The surface our binder covers is a largely hydrophobic patch on the bacterial ribosomal protein uL23. It brings together a short strand, parts of two helices and the protein's C-terminal tail.

Here is the target: MKNPRDIIKWPLVTEKSYSLAGENKYTFAVDPAANKIEIKKAVEELFKVKVLKINTINVKGKPVRVRNIPGHKSDRKKAIVTLKEGDKIEIFS

And here is our starting nanobody: QVQLQESGGGLVQPGGSLRLSCAASGTITDKSALGWYRQAPGKERELVASIFIVDMRRYAESVEGRFTISRDNVKNTLYLQMNSLKPEDTAMYYCRDEKRGSWGQGTQVTVSS

Here is the predicted structure of the unmutated complex.
């Protein structure tokens, strides 16, 4: 299993993600290769919280034909993490 | 309200390095969300790097691998280490408190031979 820091890259800090925090849901950019089990374990270890549910959103990378670039733009993945009642992650303190 | 003051900009040759500092009047902690932004003439202000809780870091694709954001909670200071500088890095650089939306006054970085 990868280092949790390599799985959970950064929080999304948009108006939508802030609104979801009121529902105890937190959105992160995550390693595109990570599965829900890995994401759950990483969040629980990094933030010392209990995760009830993970929803992922995959965004495919596009092929690129630039002479010096070997294939395509990176895939992107987002995870919406639902926490146990009473747990929270203070993205902004 | 946190006051922010950037320093460390200047003129540097392509391939050179600079380290920017942002002094904060308030307390910076390991939970503080802070960022560096830049604005070149005629362009919109764009994100360069952010640092978040548990030292999660985000970089613009154009600077990844060359720039490093860090903070020193003892000195109440945010840093941006800029290596392998290119002419397209020329801009006014600003630090920002992401929670409050507060900006510093900026420090000019110019990369030119």
């Amino acid at each position: 299993m990868k280092n949790p820091r390599d799985i959970i890259k950064w929080p999304l800090v948009t108006e939508k993600s802030y609104s979801l925090a009121g529902e105890n849901k937190y959105t992160f950019a995550v390693d595109p290769a990570a599965n829900k089990i890995e994401i759950k374990k990483a969040v629980e270890e990094l933030f010392k919280v209990k995760v009830l549910k993970i929803n992922t959103i995959n965004v495919k990378g596009k092929p690129v034909r630039v002479r010096n670039i070997p294939g395509h733009k990176s895939d992107r993945k987002k995870a919406i993490v639902t926490l146990k009642e009473g747990d929270k992650i203070e993205i902004f303190s | 309200q946190v006051q922010l003051q950037e320093s460390g900009g200047g003129l540097v040759q392509p391939g050179g390095s600079l380290r920017l500092s942002c002094a904060a009047s308030g307390t910076i902690t390991d939970k503080s969300a802070l960022g560096w932004y830049r604005q070149a003439p005629g362009k919109e202000r764009e994100l360069v790097a952010s640092i978040f809780i548990v030292d999660m870091r985000r970089y613009a694709e154009s600077v990844e691998g060359r720039f490093t954001i860090s903070r020193d909670n003892v000195k109440n200071t945010l840093y941006l280490q800029m290596n392998s500088l290119k002419p397209e890095d020329t801009a006014m650089y600003y630090c920002r408190d992401e929670k409050r939306g507060s900006w510093g006054q900026g420090t000019q970085v110019t990369v030119s031979s």

We number straight along each chain, with no antibody scheme. The nanobody's CDR2 loop lies against target Trp10, Pro11 and Phe47, while CDR1 and CDR3 meet the tail at Phe92 and Ser93. Every structure and outcome here is computed, and nothing is measured at the bench. Each mutant is built on the incumbent, the best design so far, and compared with it. Mutations are always in the binder, and the residues they touch are the target's.

## Mutant 1: M56L + K99V

Met56 in CDR2 lies against target Lys9, Trp10, Pro11, Phe28 and Phe47. Lys99 in CDR3 touches Phe92 and Ser93. The mutant underperforms in silico, so we keep the starting design. No reliable pose emerges, and we cannot tell whether either shorter side chain is responsible.

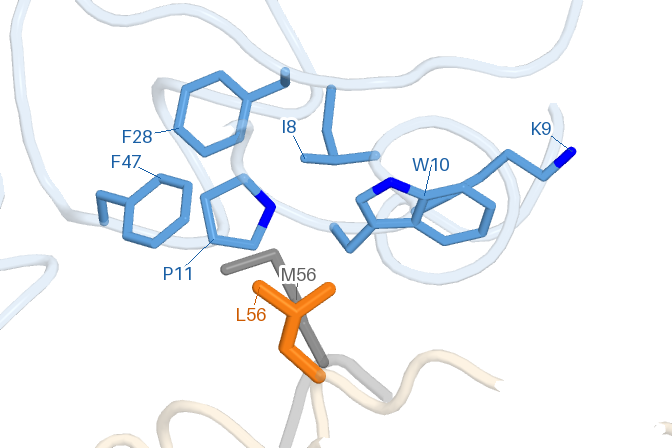
M56L overlaid on the earlier pose near Trp10, Phe28 and Phe47, with the old side chain gray, the new one orange and target residues blue. The close-ups each come from a single predicted structure, whose polar contacts are dashed; the description keeps to bonds found in a majority of the models.

## Mutant 2: F52Y + M56L

Phe52 in CDR2 rests on target Trp10, Pro11 and Val13, alongside Met56. This pair is superior by the score and becomes the incumbent.

Tyr52 holds Trp10 and Pro11 but loses Val13. Leu56 gives up both phenylalanines and adds Ile8 to its strand contacts. Elsewhere, binder Lys31 gains a salt bridge to Glu90 and Ile53 reaches Phe47, while Asp55 loses its backbone hydrogen bond to Arg5. The gain may reflect a resettling of the whole interface. Evidently leucine at 56 can work, given suitable company.

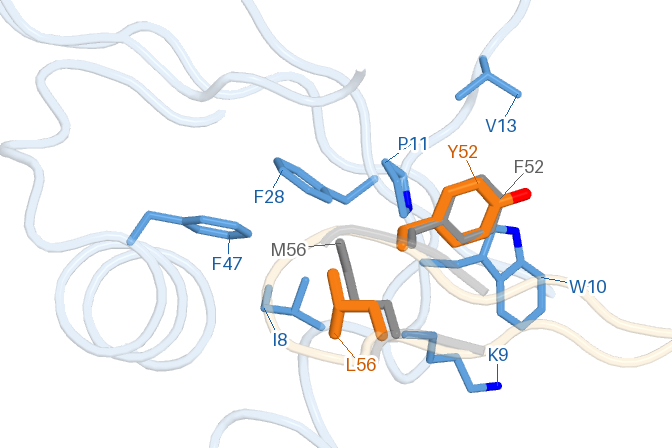
F52Y + M56L with target Ile8, Trp10, Pro11, Val13 and Phe47.

## Mutant 3: R58A + K99L

Arg58 in CDR2 leans on target Trp10, and Lys99 meets the tail. The mutant underperforms badly in silico, leaving no trustworthy pose. Arginine can lay its flat, charged tip against a tryptophan ring, which alanine cannot, but two positive charges disappear together here.

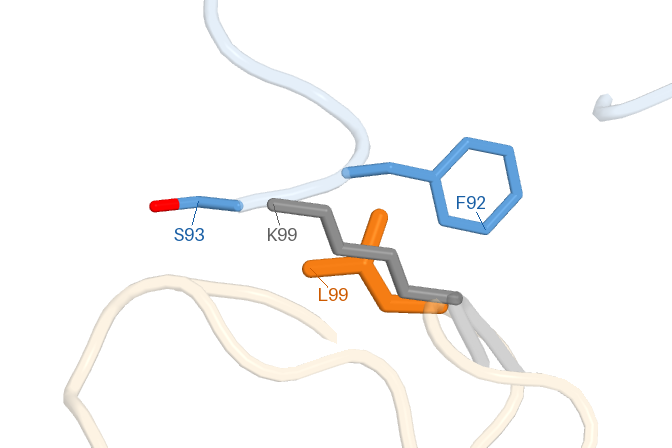
K99L overlaid on the earlier pose, beside target Phe92 and Ser93.

## Mutant 4: L56Y + R57L

Leu56 covers target Ile8 through Pro11, while Arg57 only grazes Lys9 and Trp10. The result is far inferior by the score, and its placement is uncertain. A rigid ring may fit less readily than leucine against this strand.

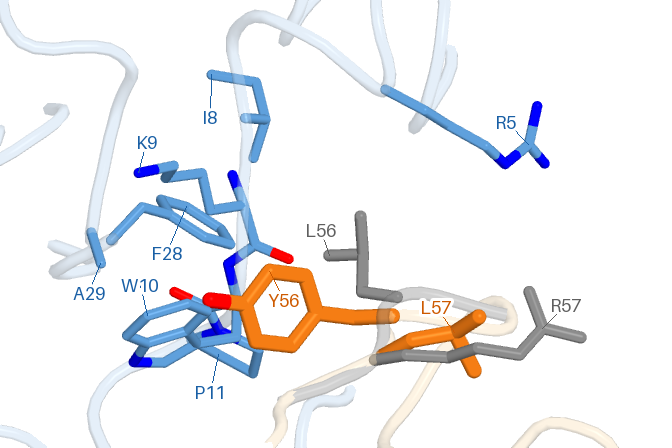
L56Y + R57L overlaid on the earlier pose, near target Ile8, Lys9, Trp10 and Pro11.

## Mutant 5: V54W + R57Q

Val54 in CDR2 touches target Phe47 and makes a backbone hydrogen bond to Arg5. Arg57 is peripheral. In silico, this mutant falls far below the incumbent, with no convincing pose. Tryptophan may be too large for a spot where the backbone comes so close.

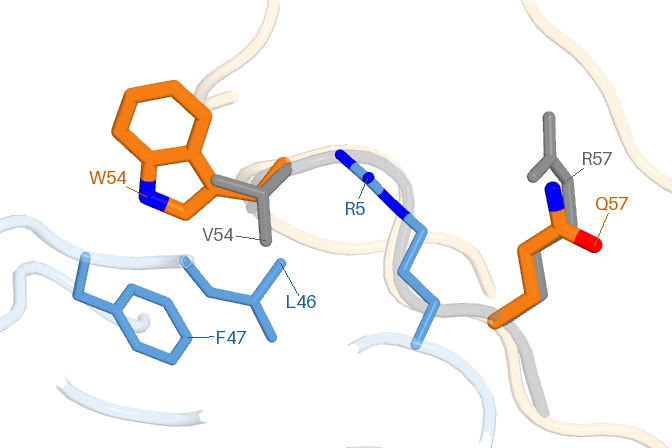
V54W + R57Q overlaid on the earlier pose, with target Arg5, Leu46 and Phe47.

## Mutant 6: V54A + K99R

We trim Val54, beside target Arg5 and Phe47, and lengthen Lys99, beside Phe92 and Ser93. The mutant outperforms in silico, and both mutations carry forward.

Ala54 preserves the hydrogen bond and the Phe47 contact, so valine's extra carbons seem dispensable. Arg99 no longer rests on Ser93, but stays against Phe92 and hydrogen-bonds to its backbone. Either change could explain the gain.

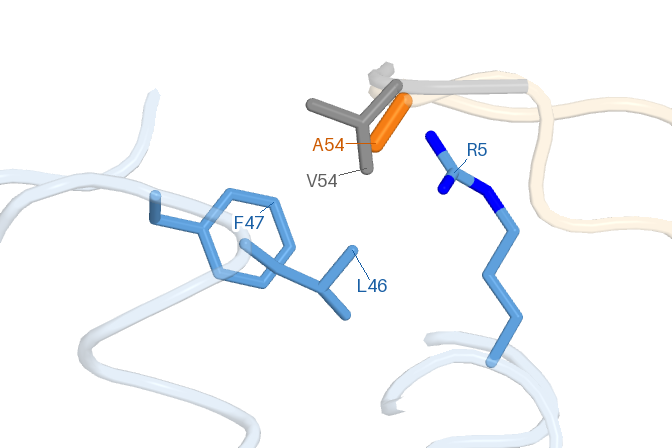
V54A with target Arg5, Leu46 and Phe47.

## Mutant 7: D55N + R99V

Asp55 in CDR2 has no persistent target contact, and Arg99 has its two interactions with Phe92. By the score this mutant is far superior, making it the new incumbent.

Asn55 still holds nothing steadily. Val99 gives up the hydrogen bond but stays against Phe92, a natural partner for a nonpolar side chain. Binder Ala54 and Leu56 both gain target Leu46, so perhaps CDR2 seats more snugly, though we cannot divide the credit. Valine at 99 also appeared in mutant 1, so context seems to matter.

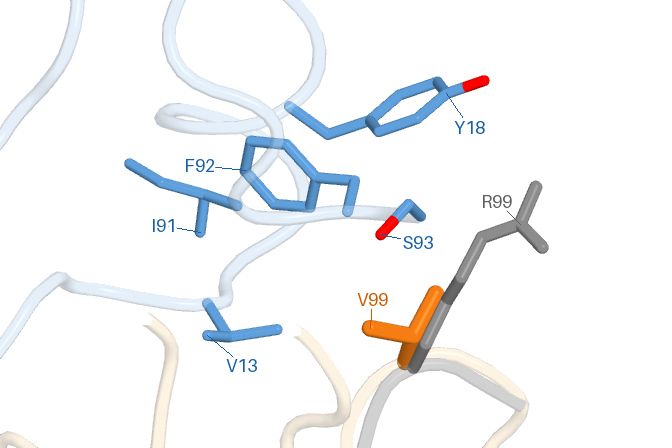
R99V with target Val13, Ile91, Phe92 and Ser93.

## Mutant 8: Y52I + A54Y

Tyr52 now touches target Trp10, Pro11 and Val13, while Ala54 sits against Arg5, Leu46 and Phe47. This pair underperforms by a wide margin in silico and docks unreliably. Crowding at 54 would echo the tryptophan result, although losing the ring at 52 may also hurt.

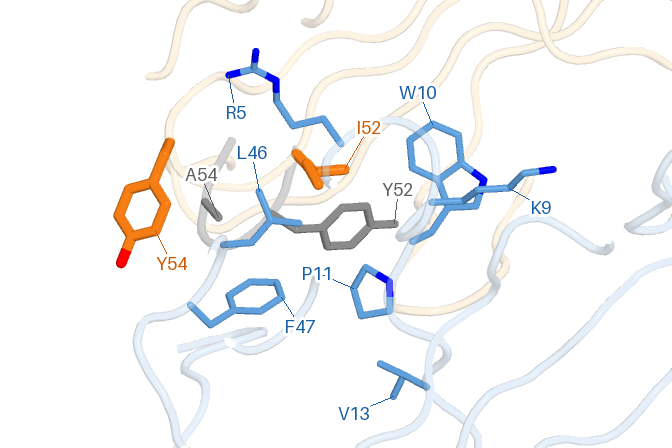
Y52I + A54Y among target Arg5, Trp10, Pro11, Leu46 and Phe47.

## Mutant 9: A33I + R100N

Ala33 in CDR1 just brushes target Ile91, and Arg100 in CDR3 hardly meets Ser93. The score rates the mutant far inferior, and no dependable pose is found. Such faint contacts do not explain the drop.

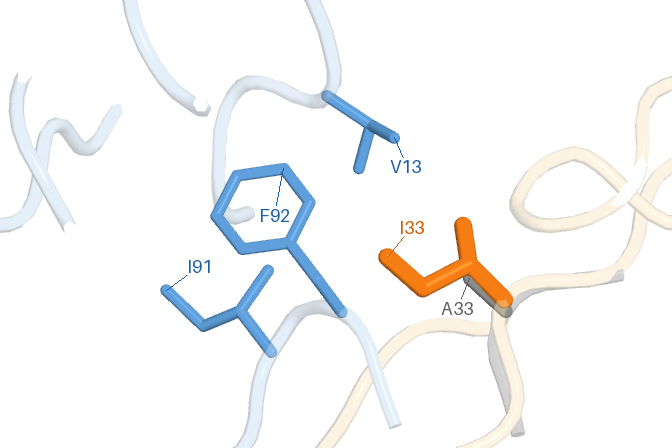
A33I overlaid on the earlier pose, near target Val13, Ile91 and Phe92.

## Mutant 10: A33Q + R58L

We enlarge Ala33, near target Ile91, and replace Arg58, on Trp10. The incumbent greatly outperforms this mutant in silico, and the new pose is unresolved. Leucine may be a poor substitute against the ring, or position 33 may lack room.

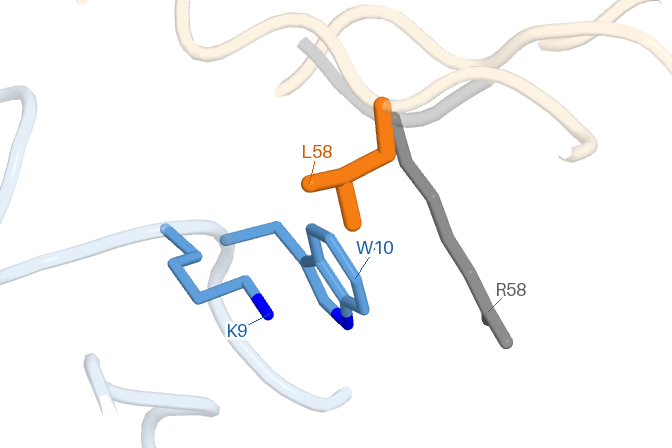
R58L overlaid on the earlier pose, beside target Lys9 and Trp10.

## Mutant 11: R58I + R100S

Arg58 touches target Trp10, whereas Arg100 only skims Ser93. The mutant is markedly inferior by the score, without a credible pose. Losing the more substantial contact, at 58, is the likelier cause.

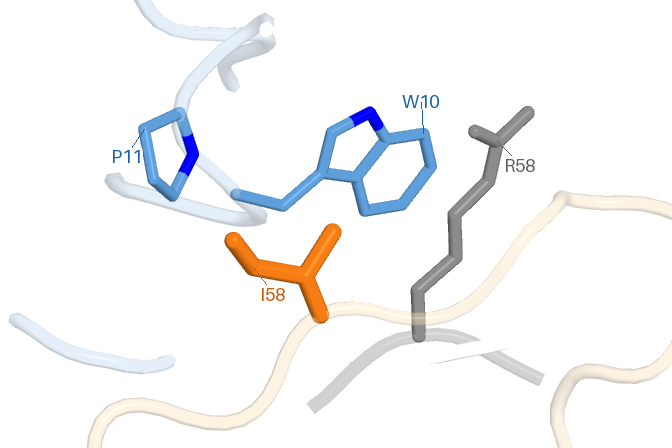
R58I with target Trp10 and Pro11.

## Mutant 12: R57Q + R58P

These neighboring arginines sit by target Lys9 and Trp10, with only Arg58 in firm contact. In silico the pair underperforms heavily, and its docking is doubtful. Besides removing the arginine, proline could distort the binder's backbone.

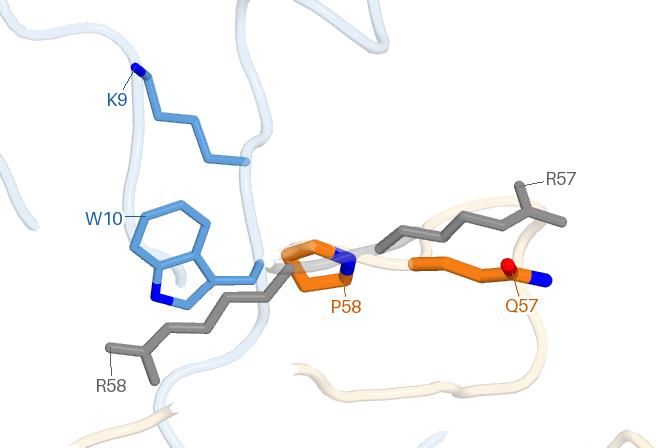
R57Q + R58P beside target Lys9 and Trp10.

## Mutant 13: R58E + V99M

We reverse the charge facing target Trp10 and lengthen the side chain on Phe92. The outcome is far inferior by the score, with no settled pose. A tryptophan's electron-rich face generally prefers a cation to glutamate, though methionine may contribute too.

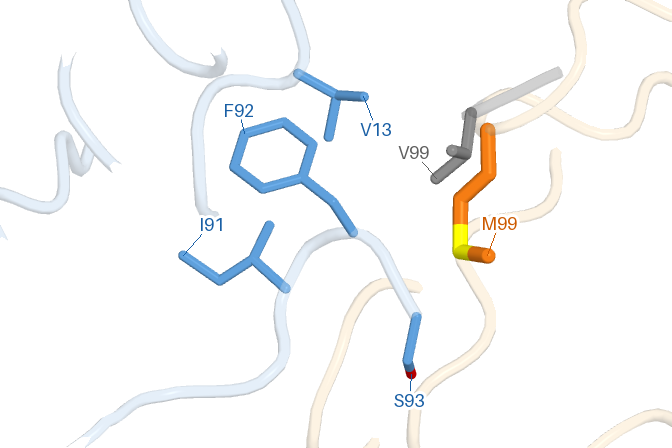
V99M overlaid on the earlier pose, near target Ile91, Phe92 and Ser93.

## Mutant 14: R58M + R100Y

The arginines on target Trp10 and at the fringe of Ser93 both become neutral. This mutant underperforms severely in silico and cannot be placed with confidence. Methionine is long and flexible, which hints that reach alone is insufficient at 58.

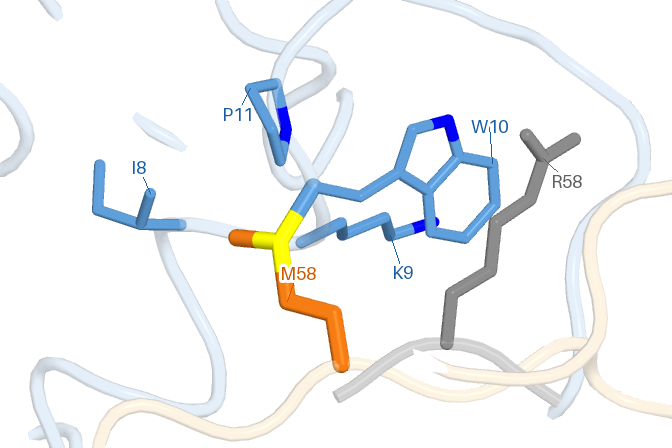
R58M with target Ile8, Lys9, Trp10 and Pro11.

## Mutant 15: L56Y + V99S

Leu56 bridges the target strand and Leu46, and Val99 rests on Phe92. By the score the mutant is far inferior, and its pose is unreliable. Tyrosine may crowd the first site, while serine offers little nonpolar surface to the second.

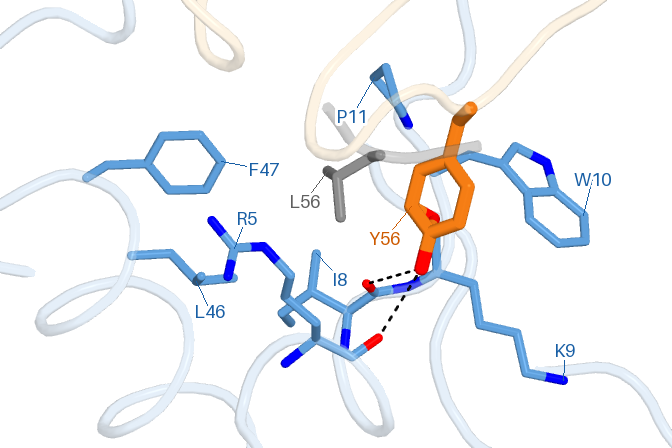
L56Y among target Ile8, Trp10, Pro11, Leu46 and Phe47.

## Mutant 16: Y52F + L56F

Tyr52 and Leu56 share target Trp10 and Pro11. Making both phenylalanine underperforms sharply in silico, with no clear pose. The starting design accommodated Phe52, so suspicion falls mainly on the ring at 56.

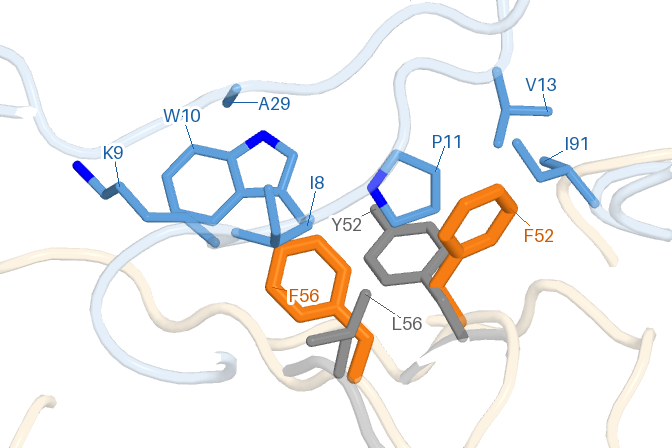
Y52F + L56F overlaid on the earlier pose, near target Ile8, Trp10, Pro11 and Val13.

## What the target wants

The best design is mutant 7, carrying F52Y + V54A + D55N + M56L + K99V. It is far superior to the start by the score, and its interface is confidently predicted.

Its sequence is: QVQLQESGGGLVQPGGSLRLSCAASGTITDKSALGWYRQAPGKERELVASIYIANLRRYAESVEGRFTISRDNVKNTLYLQMNSLKPEDTAMYYCRDEVRGSWGQGTQVTVSS

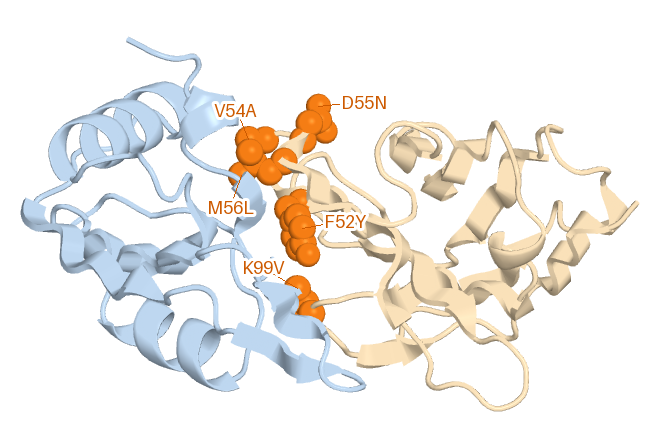
The final complex, target pale blue and binder pale orange, with side chains that differ from the start as orange spheres.

Mutations always come in pairs here, so individual preferences remain inferences. The predictions favor an interface carried by CDR2. That means an aromatic ring at 52 on target Trp10, Pro11 and Val13, and Ile53 against Phe47 and Glu90. Position 54 is best kept small, near Arg5, Leu46 and Phe47, with leucine at 56 spanning the strand and Leu46, and arginine at 58 on Trp10. Asparagine at 55 comes with the best design but makes no steady contact.

At the target's tail, the predictions favor binder Lys31 pairing with Glu90 and a compact valine at 99 on Phe92. They argue against aromatic bulk at 54 or 56, against replacing Arg58 and, more tentatively, against enlarging Ala33 or changing Arg57 or Arg100.